Interviewer: The starting design is a nanobody against Fe2+ transport system protein A from Pleurocapsales.

Target: MLTQGFTVQYSPLDFLATKTQGVIMAIRNKDERVVKKLLAMGVHKGMHITLEQRFPSFLIKVGRTRIAIDRDIARSIKVRVIGK

Nanobody: QVQLVEYGGGSVQAGGYLRLSCVASGSSISSYVVGWYRQAPGKERELVASILINGTTVYADSVKGRFTISRDNAKNTVYLQMNSLKPEDTAVYYCAAHDLSDYDKEYWGQGTQVTVSS

Computed backbone of the complex, before any changes:
């Protein structure tokens, strides 16, 4: 699952600065309601994600949609960072 | 699991410098995504800098060009070199480690106070 990813630029979203771009590799949360809510909003594995803002909330762009989430939800999103 | 202890905080005048250390025990720090966070009184905790497992670094805009995160695997330590310090850098600084292979596991140090006076 993450074996190849240990050498790739993986991070929880909460450890990334604004303007960081990546691909969602996993959504990991013990609360299935969080996972289902993210999926319903179009936030799922394989989607491109940009972190646009960290305060007052995390603002992410996923595909063509901008979504505001809190830090606990941001921590659930594991991102492969795209290098420039 | 990993235990983290921060060192190097203190009081300095604006324009000064400090180096923080995050010393890990129990596991190799190189197995984790590691970040420095800070929290001033009455404010939200914010990311300062991160170093990913492959060594890629990430910086908040407010510190870019002034702070440098680095990792020394032989000493099991992550550093934050803070140059050109400003009063707005005053905060408790925390080291945090995230285990990508473990479900929602994050480890935090106790924090170290940094105070920058004008």
């Amino acid at each position: 699952m993450l074996t190849q990813g240990f050498t790739v630029q993986y991070s929880p979203l909460d450890f990334l600065a604004t303007k960081t771009q990546g691909v969602i590799m996993a959504i990991r949360n013990k609360d299935e309601r969080v996972v289902k809510k993210l999926l319903a909003m179009g936030v799922h594995k394989g989607m491109h994600i940009t972190l646009e803002q960290r305060f007052p909330s995390f603002l992410i762009k996923v595909g063509r949609t901008r979504i505001a989430i809190d830090r606990d939800i941001a921590r659930s999103i594991k991102v492969r960072v795209i290098g420039k | 699991q990993v235990q983290l202890v921060e060192y190097g905080g203190g009081s300095v005048q604006a324009g000064g410098y400090l180096r923080l250390s995050c010393v890990a025990s129990g596991s190799s720090i190189s197995s984790y995504v590691v970040g420095w966070y800070r929290q001033a009184p009455g404010k939200e905790r914010e990311l300062v800098a991160s170093i990913l497992i492959n060594g890629t670094t990430v910086y908040a805009d407010s510190v870019k060009g002034r702070f440098t995160i680095s990792r020394d695997n032989a000493k099991n330590t992550v550093y934050l070199q803070m140059n050109s310090l400003k009063p707005e850098d005053t905060a408790v600084y925390y080291c945090a480690a995230h285990d990508l292979s473990d479900y929602d596991k994050e480890y935090w140090g106790q924090g170290t106070q940094v105070t920058v006076s004008s």

How does it sit?

Designer: Every structure and outcome here is computed, and none rests on measurement. Numbering is sequential along each chain, not by antibody convention. The nanobody's V33, Y37, L47, S50, A96 and H98 surround target F15. CDR2 also reaches target F6 and Q9 to S11, while binder D61 and E106 form salt bridges with target K19 and R75, respectively.

Interviewer: Each variant mutates the best design so far, initially this nanobody. What about G to K at position 35, where glycine grazes target F15?

Designer: It is strongly disfavored by the calculation. No reliable pose emerges, perhaps because a long, charged chain cannot fit beside that ring.

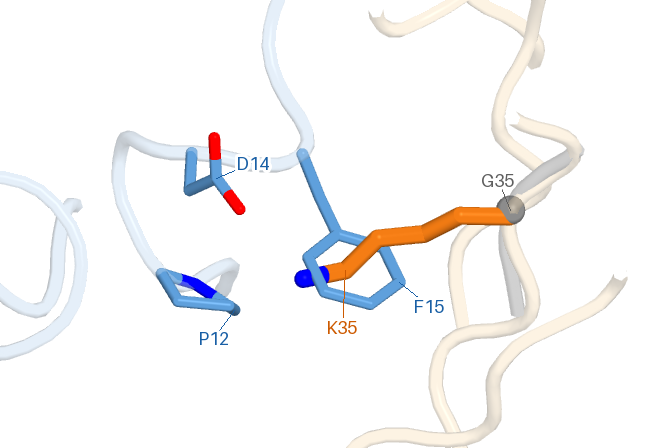
G to K at position 35 on the earlier pose, with the old residue gray, the new orange, and target P12, D14 and F15 blue. These views use one predicted model apiece and draw its polar contacts as dashes; a bond that most other predictions lack is treated as absent in the text.

Interviewer: And V to F at position 33? Valine rests against target P12 and F15.

Designer: That is predicted to impair binding severely. The complex becomes uncertain, and the larger ring probably crowds a snug contact.

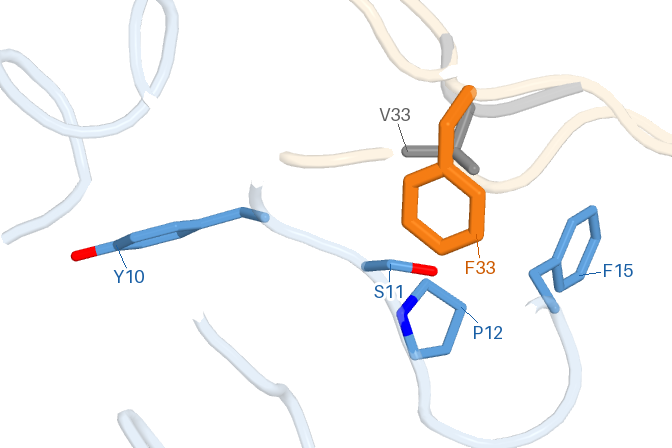
V to F at position 33, overlaid near target P12 and F15.

Interviewer: Next come N to W at position 54 and D to K at 104. N54 touches target Q9; D104 skims target R28, K30 and K78.

Designer: Together they are predicted to be very damaging, leaving no dependable pose. Tryptophan's bulk or lysine's charge near basic residues could be responsible.

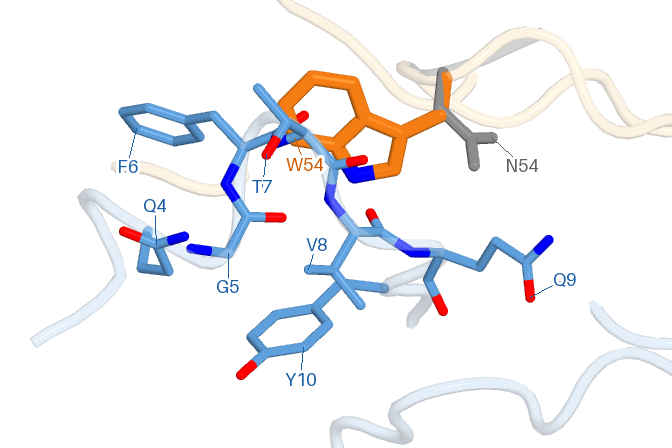
N to W at position 54, overlaid near target Q4 through Y10.

Interviewer: What of H to R at position 98, which lies against target P12 and F15?

Designer: Binding is predicted to diminish sharply, with no settled arrangement. Arginine may fit poorly where a compact ring sat, especially near positive target R75 and K78.

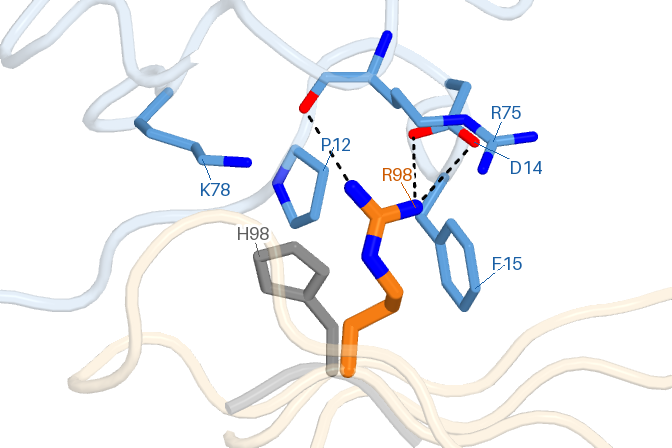
H to R at position 98, with target P12, F15, R75 and K78.

Interviewer: Take I to L at position 53 with L to I at 100. They contact target F6 and Y10, respectively.

Designer: The calculation heavily disfavors the pair and finds no convincing pose. Both stay hydrophobic, so branching may matter at one or both sites.

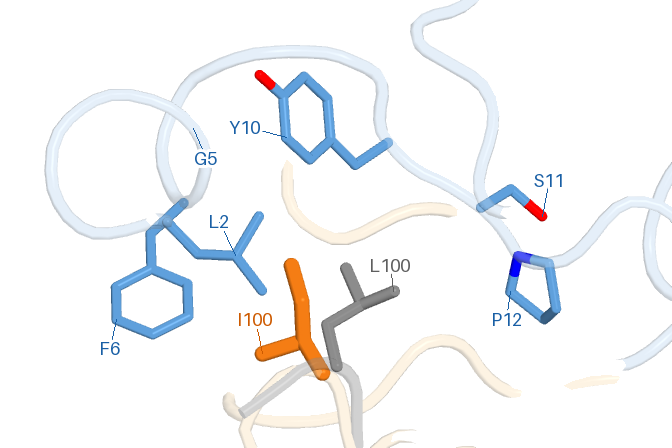
L to I at position 100, overlaid near target F6, Y10 and P12.

Interviewer: How about S to N at position 50 with Y to G at 103? S50 hydrogen-bonds to target F15's backbone; Y103 leans on target R28, N29 and K30.

Designer: This is predicted to impair binding greatly. Placement becomes unreliable, possibly through disturbing serine's bond or loosening CDR3 with glycine.

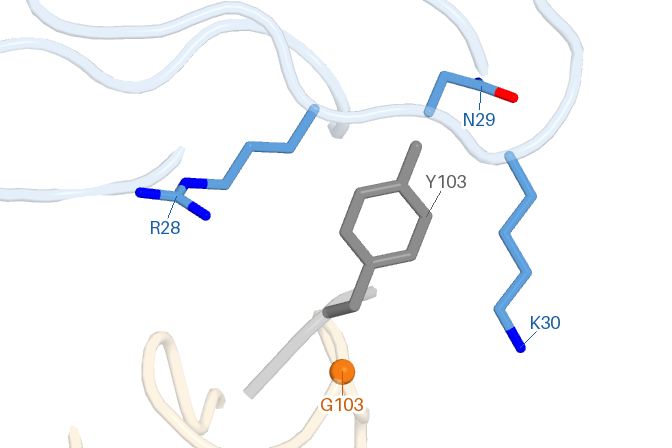
Y to G at position 103, overlaid near target R28, N29 and K30.

Interviewer: And Y to H at position 59 with A to M at 97? They brush target A17 and F15, respectively.

Designer: The pair is predicted to improve binding and is carried forward. H59's backbone hydrogen-bonds to target K84, while M97 still just brushes target F15. Binder N54 gains packing and a backbone hydrogen bond with target V8. CDR2 may settle differently, but neither mutation can be credited alone.

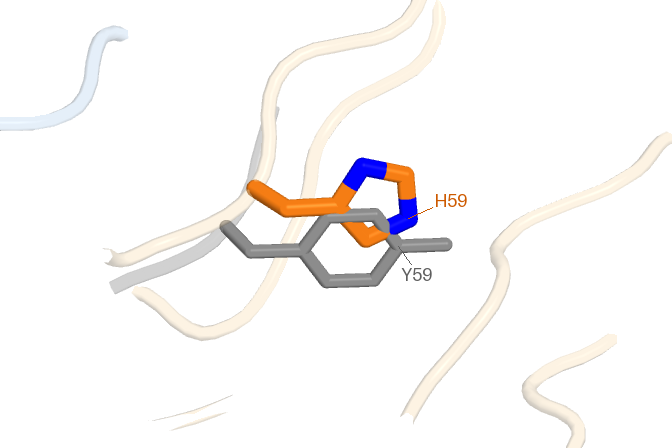
Y to H at position 59, with no target residue close enough to draw.

Interviewer: What about A to V at position 96, which touches target F15?

Designer: It is disfavored by the calculation. Valine keeps that contact and H98 gains a hydrogen bond to target K78, but L47 loses target A17 and D61 loses its salt bridge. Extra bulk may nudge the framework away.

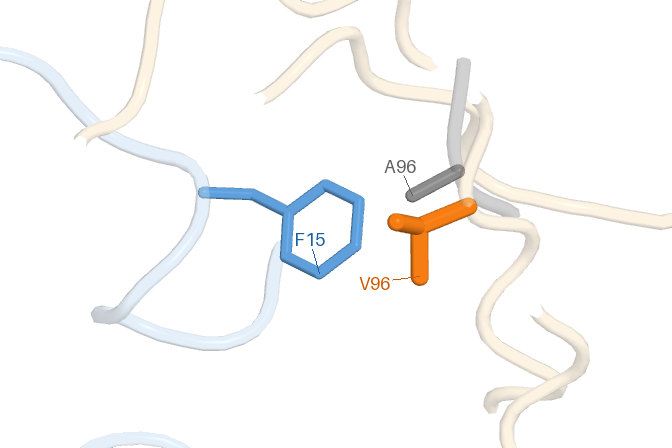
A to V at position 96, beside target F15.

Interviewer: And Y to F at position 103, which by now has no lasting target contact?

Designer: It is predicted to be highly damaging. Phenylalanine makes no lasting contact either, yet the pose shifts and L52 loses target Q9 and Y10. Local contacts do not explain this.

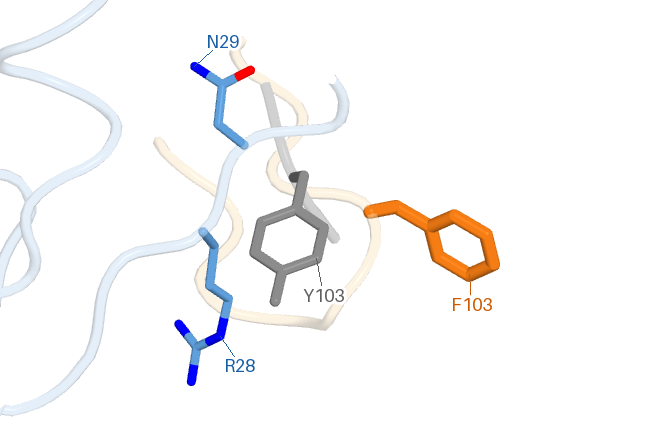
Y to F at position 103, with target R28 and N29.

Interviewer: Consider H to F at position 98 with E to V at 106. H98 meets target P12 and F15; E106 forms salt bridges with target R71 and R75.

Designer: They are predicted to diminish binding steeply, and no clear pose remains. Losing histidine's polarity, glutamate's charge or both may be why.

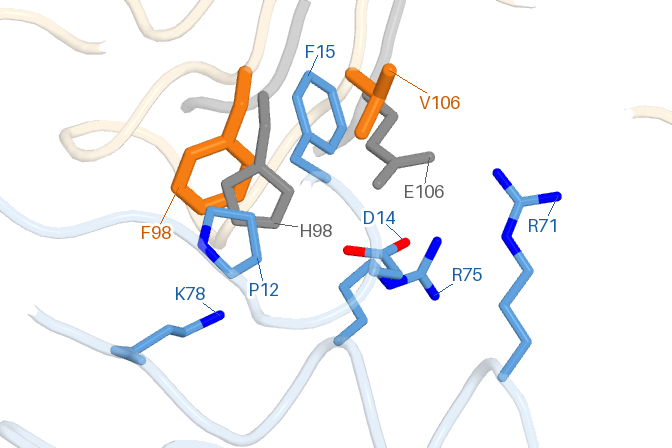
H to F at position 98 and E to V at 106, with target P12, F15, R71 and R75.

Interviewer: What about M to V at position 97, which skims target F15, plus H to R at 98, against target P12 and F15?

Designer: The calculation strongly disfavors this variant and cannot place it reliably. Arginine did the same alone, so it probably suffices.

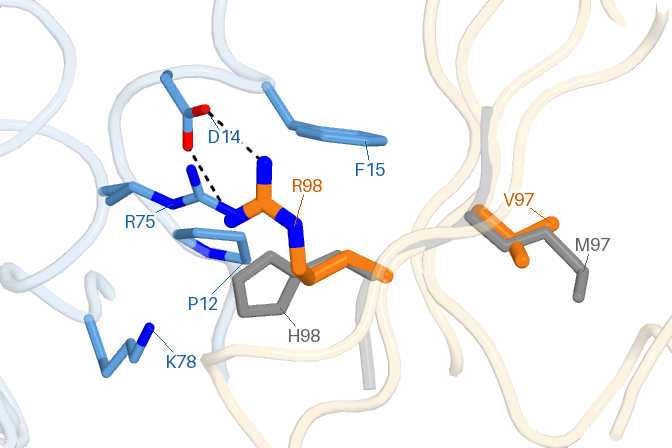
M to V at position 97 and H to R at 98, with target P12, D14 and F15.

Interviewer: Next is G to S at position 35, grazing target F15, with V to P at 58, contacting target L16 and A17.

Designer: The combination is predicted to be severely damaging. No trustworthy pose appears; serine may crowd the ring, or proline may distort the binder's strand.

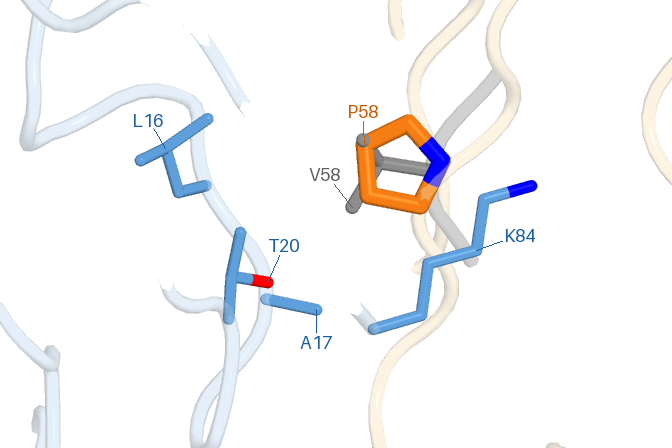
V to P at position 58, with target L16, A17, T20 and K84.

Interviewer: And N to S at position 54 with T to L at 56? N54 touches target V8 and Q9, while T56 has no consistent partner.

Designer: These are predicted to boost binding, and both are kept. S54 retains the backbone pairing with target V8 and adds another hydrogen bond to that backbone. L56 reaches target V81. The short hydroxyl side chain and the new hydrophobic contact could each contribute.

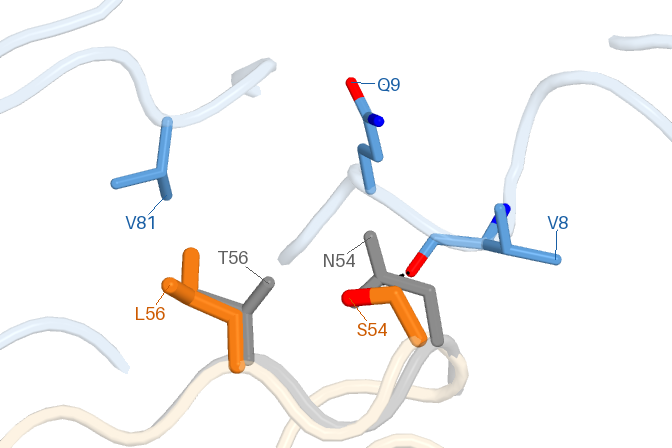
N to S at position 54 and T to L at 56, with target V8, Q9 and V81.

Interviewer: Take L to Y at position 100 with E to Q at 106. L100 touches target Y10 and K78, its backbone bonding to target R28; E106 pairs with target R71 and R75.

Designer: Binding is predicted to be badly impaired, with the pose unresolved. Tyrosine may be too large, and neutral glutamine cannot form salt bridges.

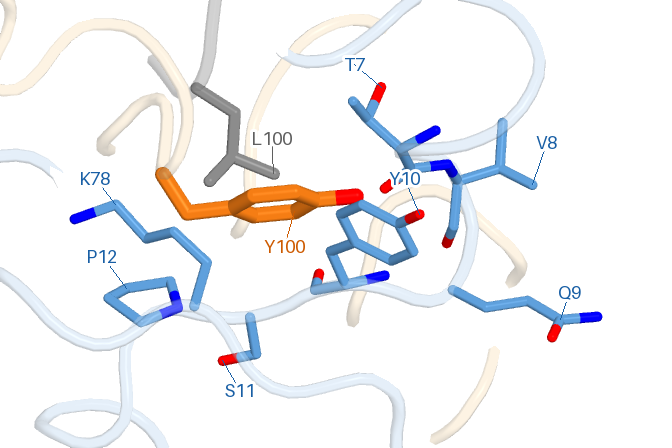
L to Y at position 100, overlaid near target Y10, P12 and K78.

Interviewer: What of S to P at position 50, the hydrogen-bond partner of target F15's backbone?

Designer: It is heavily disfavored by the calculation, and no firm pose results. Proline lacks the hydroxyl and probably strains the strand.

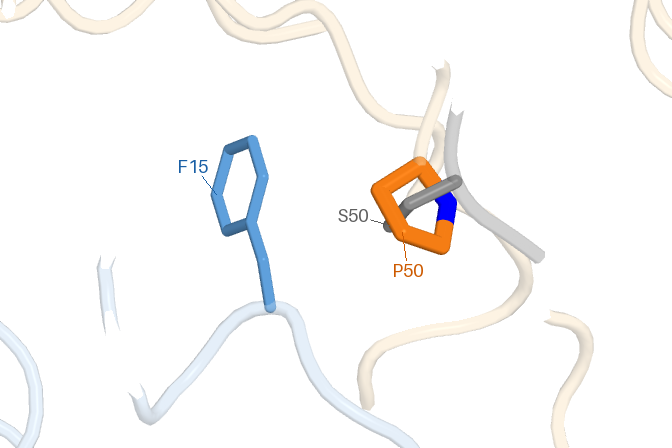
S to P at position 50, beside target F15.

Interviewer: And L to F at position 56, resting on target V81?

Designer: That is predicted to diminish binding. The ring adds target Q9 and L100 gains target P12, but I53's packing and both S54 hydrogen bonds with target V8 disappear. The bulk seems to displace the loop.

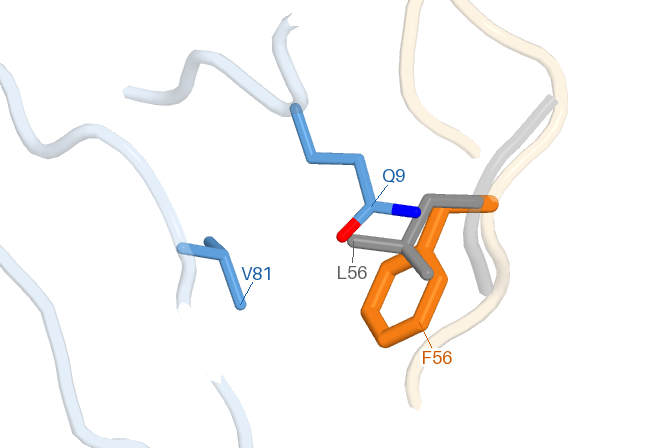
L to F at position 56, with target Q9 and V81.

Interviewer: How about V to F at position 58? Valine now only skirts target F15, L16 and T20.

Designer: It is predicted to be advantageous and is retained. The ring spans target L16, A17, T20, V81 and K84, apparently filling a largely nonpolar patch. S54 gains a hydrogen bond to target Q9, and T57's backbone one to target K84, though L52 loses target S11.

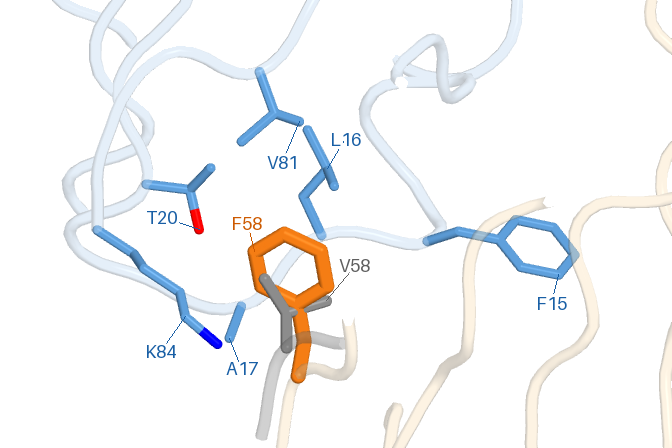
V to F at position 58, with target L16, A17, T20, V81 and K84.

Interviewer: Consider L to T at position 56, on target V81, with E to R at 106, paired with target R75.

Designer: The calculation strongly disfavors them, yielding no credible pose. Threonine was compatible with earlier poses, so repulsion between arginines is the likelier cause.

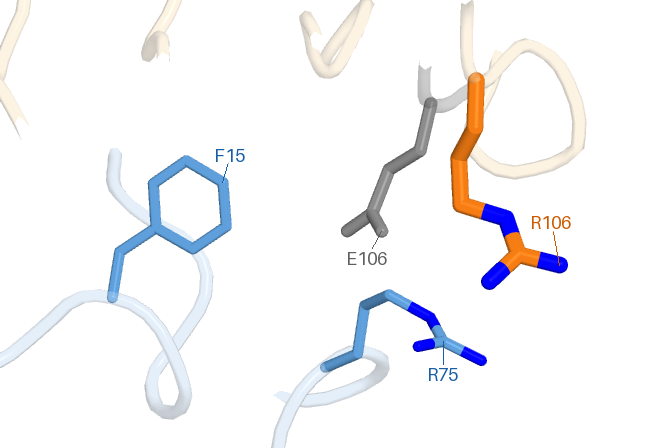
E to R at position 106, with target F15 and R75.

Interviewer: And F to Y at position 58, on the patch around target L16 and V81?

Designer: It is predicted to impair binding drastically. The pose becomes indeterminate, perhaps because the added hydroxyl lacks room or a hydrogen-bond partner.

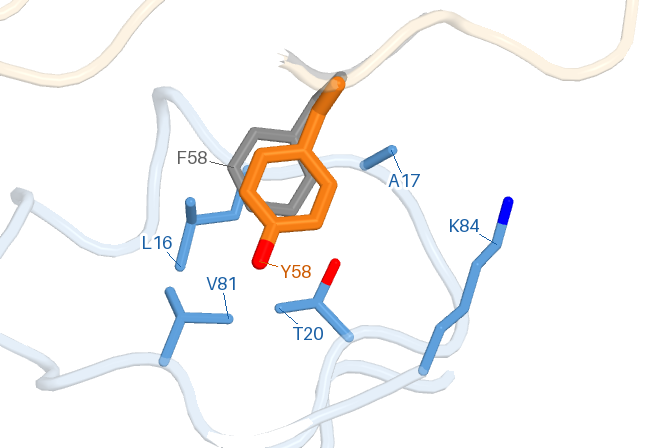
F to Y at position 58, with target L16, A17, T20, V81 and K84.

Interviewer: Which design comes out best overall?

Designer: The one carrying S54, L56, F58, H59 and M97. The calculation favors it greatly over the start and models its interface confidently.

Final sequence: QVQLVEYGGGSVQAGGYLRLSCVASGSSISSYVVGWYRQAPGKERELVASILISGLTFHADSVKGRFTISRDNAKNTVYLQMNSLKPEDTAVYYCAMHDLSDYDKEYWGQGTQVTVSS

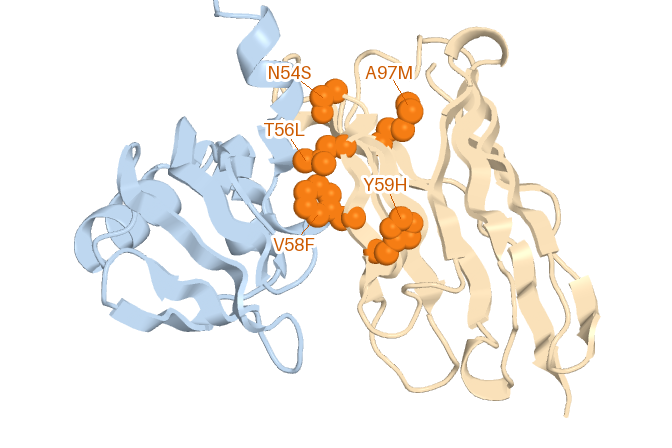
The final complex, with the target pale blue, the binder pale orange and mutated side chains as orange spheres.

Interviewer: What does this target want from a binder?

Designer: The predictions favor a close fit around target F15: small G35 and A96, compact V33 and H98, hydrophobic L47, and hydroxyls at Y37 and S50 to bond with the target backbone. In CDR2 they favor serine at 54 beside target V8 together with leucine at 56 on target V81, and phenylalanine at 58. In CDR3 they favor keeping L100 against target Y10, and acidic D104 and E106 facing target R28, K78 and R75, although those three were only mutated in pairs. They argue against crowding target F15, proline at 50, phenylalanine at 56 or 103, tyrosine at 58 and, more tentatively, neutralizing or reversing those acidic charges.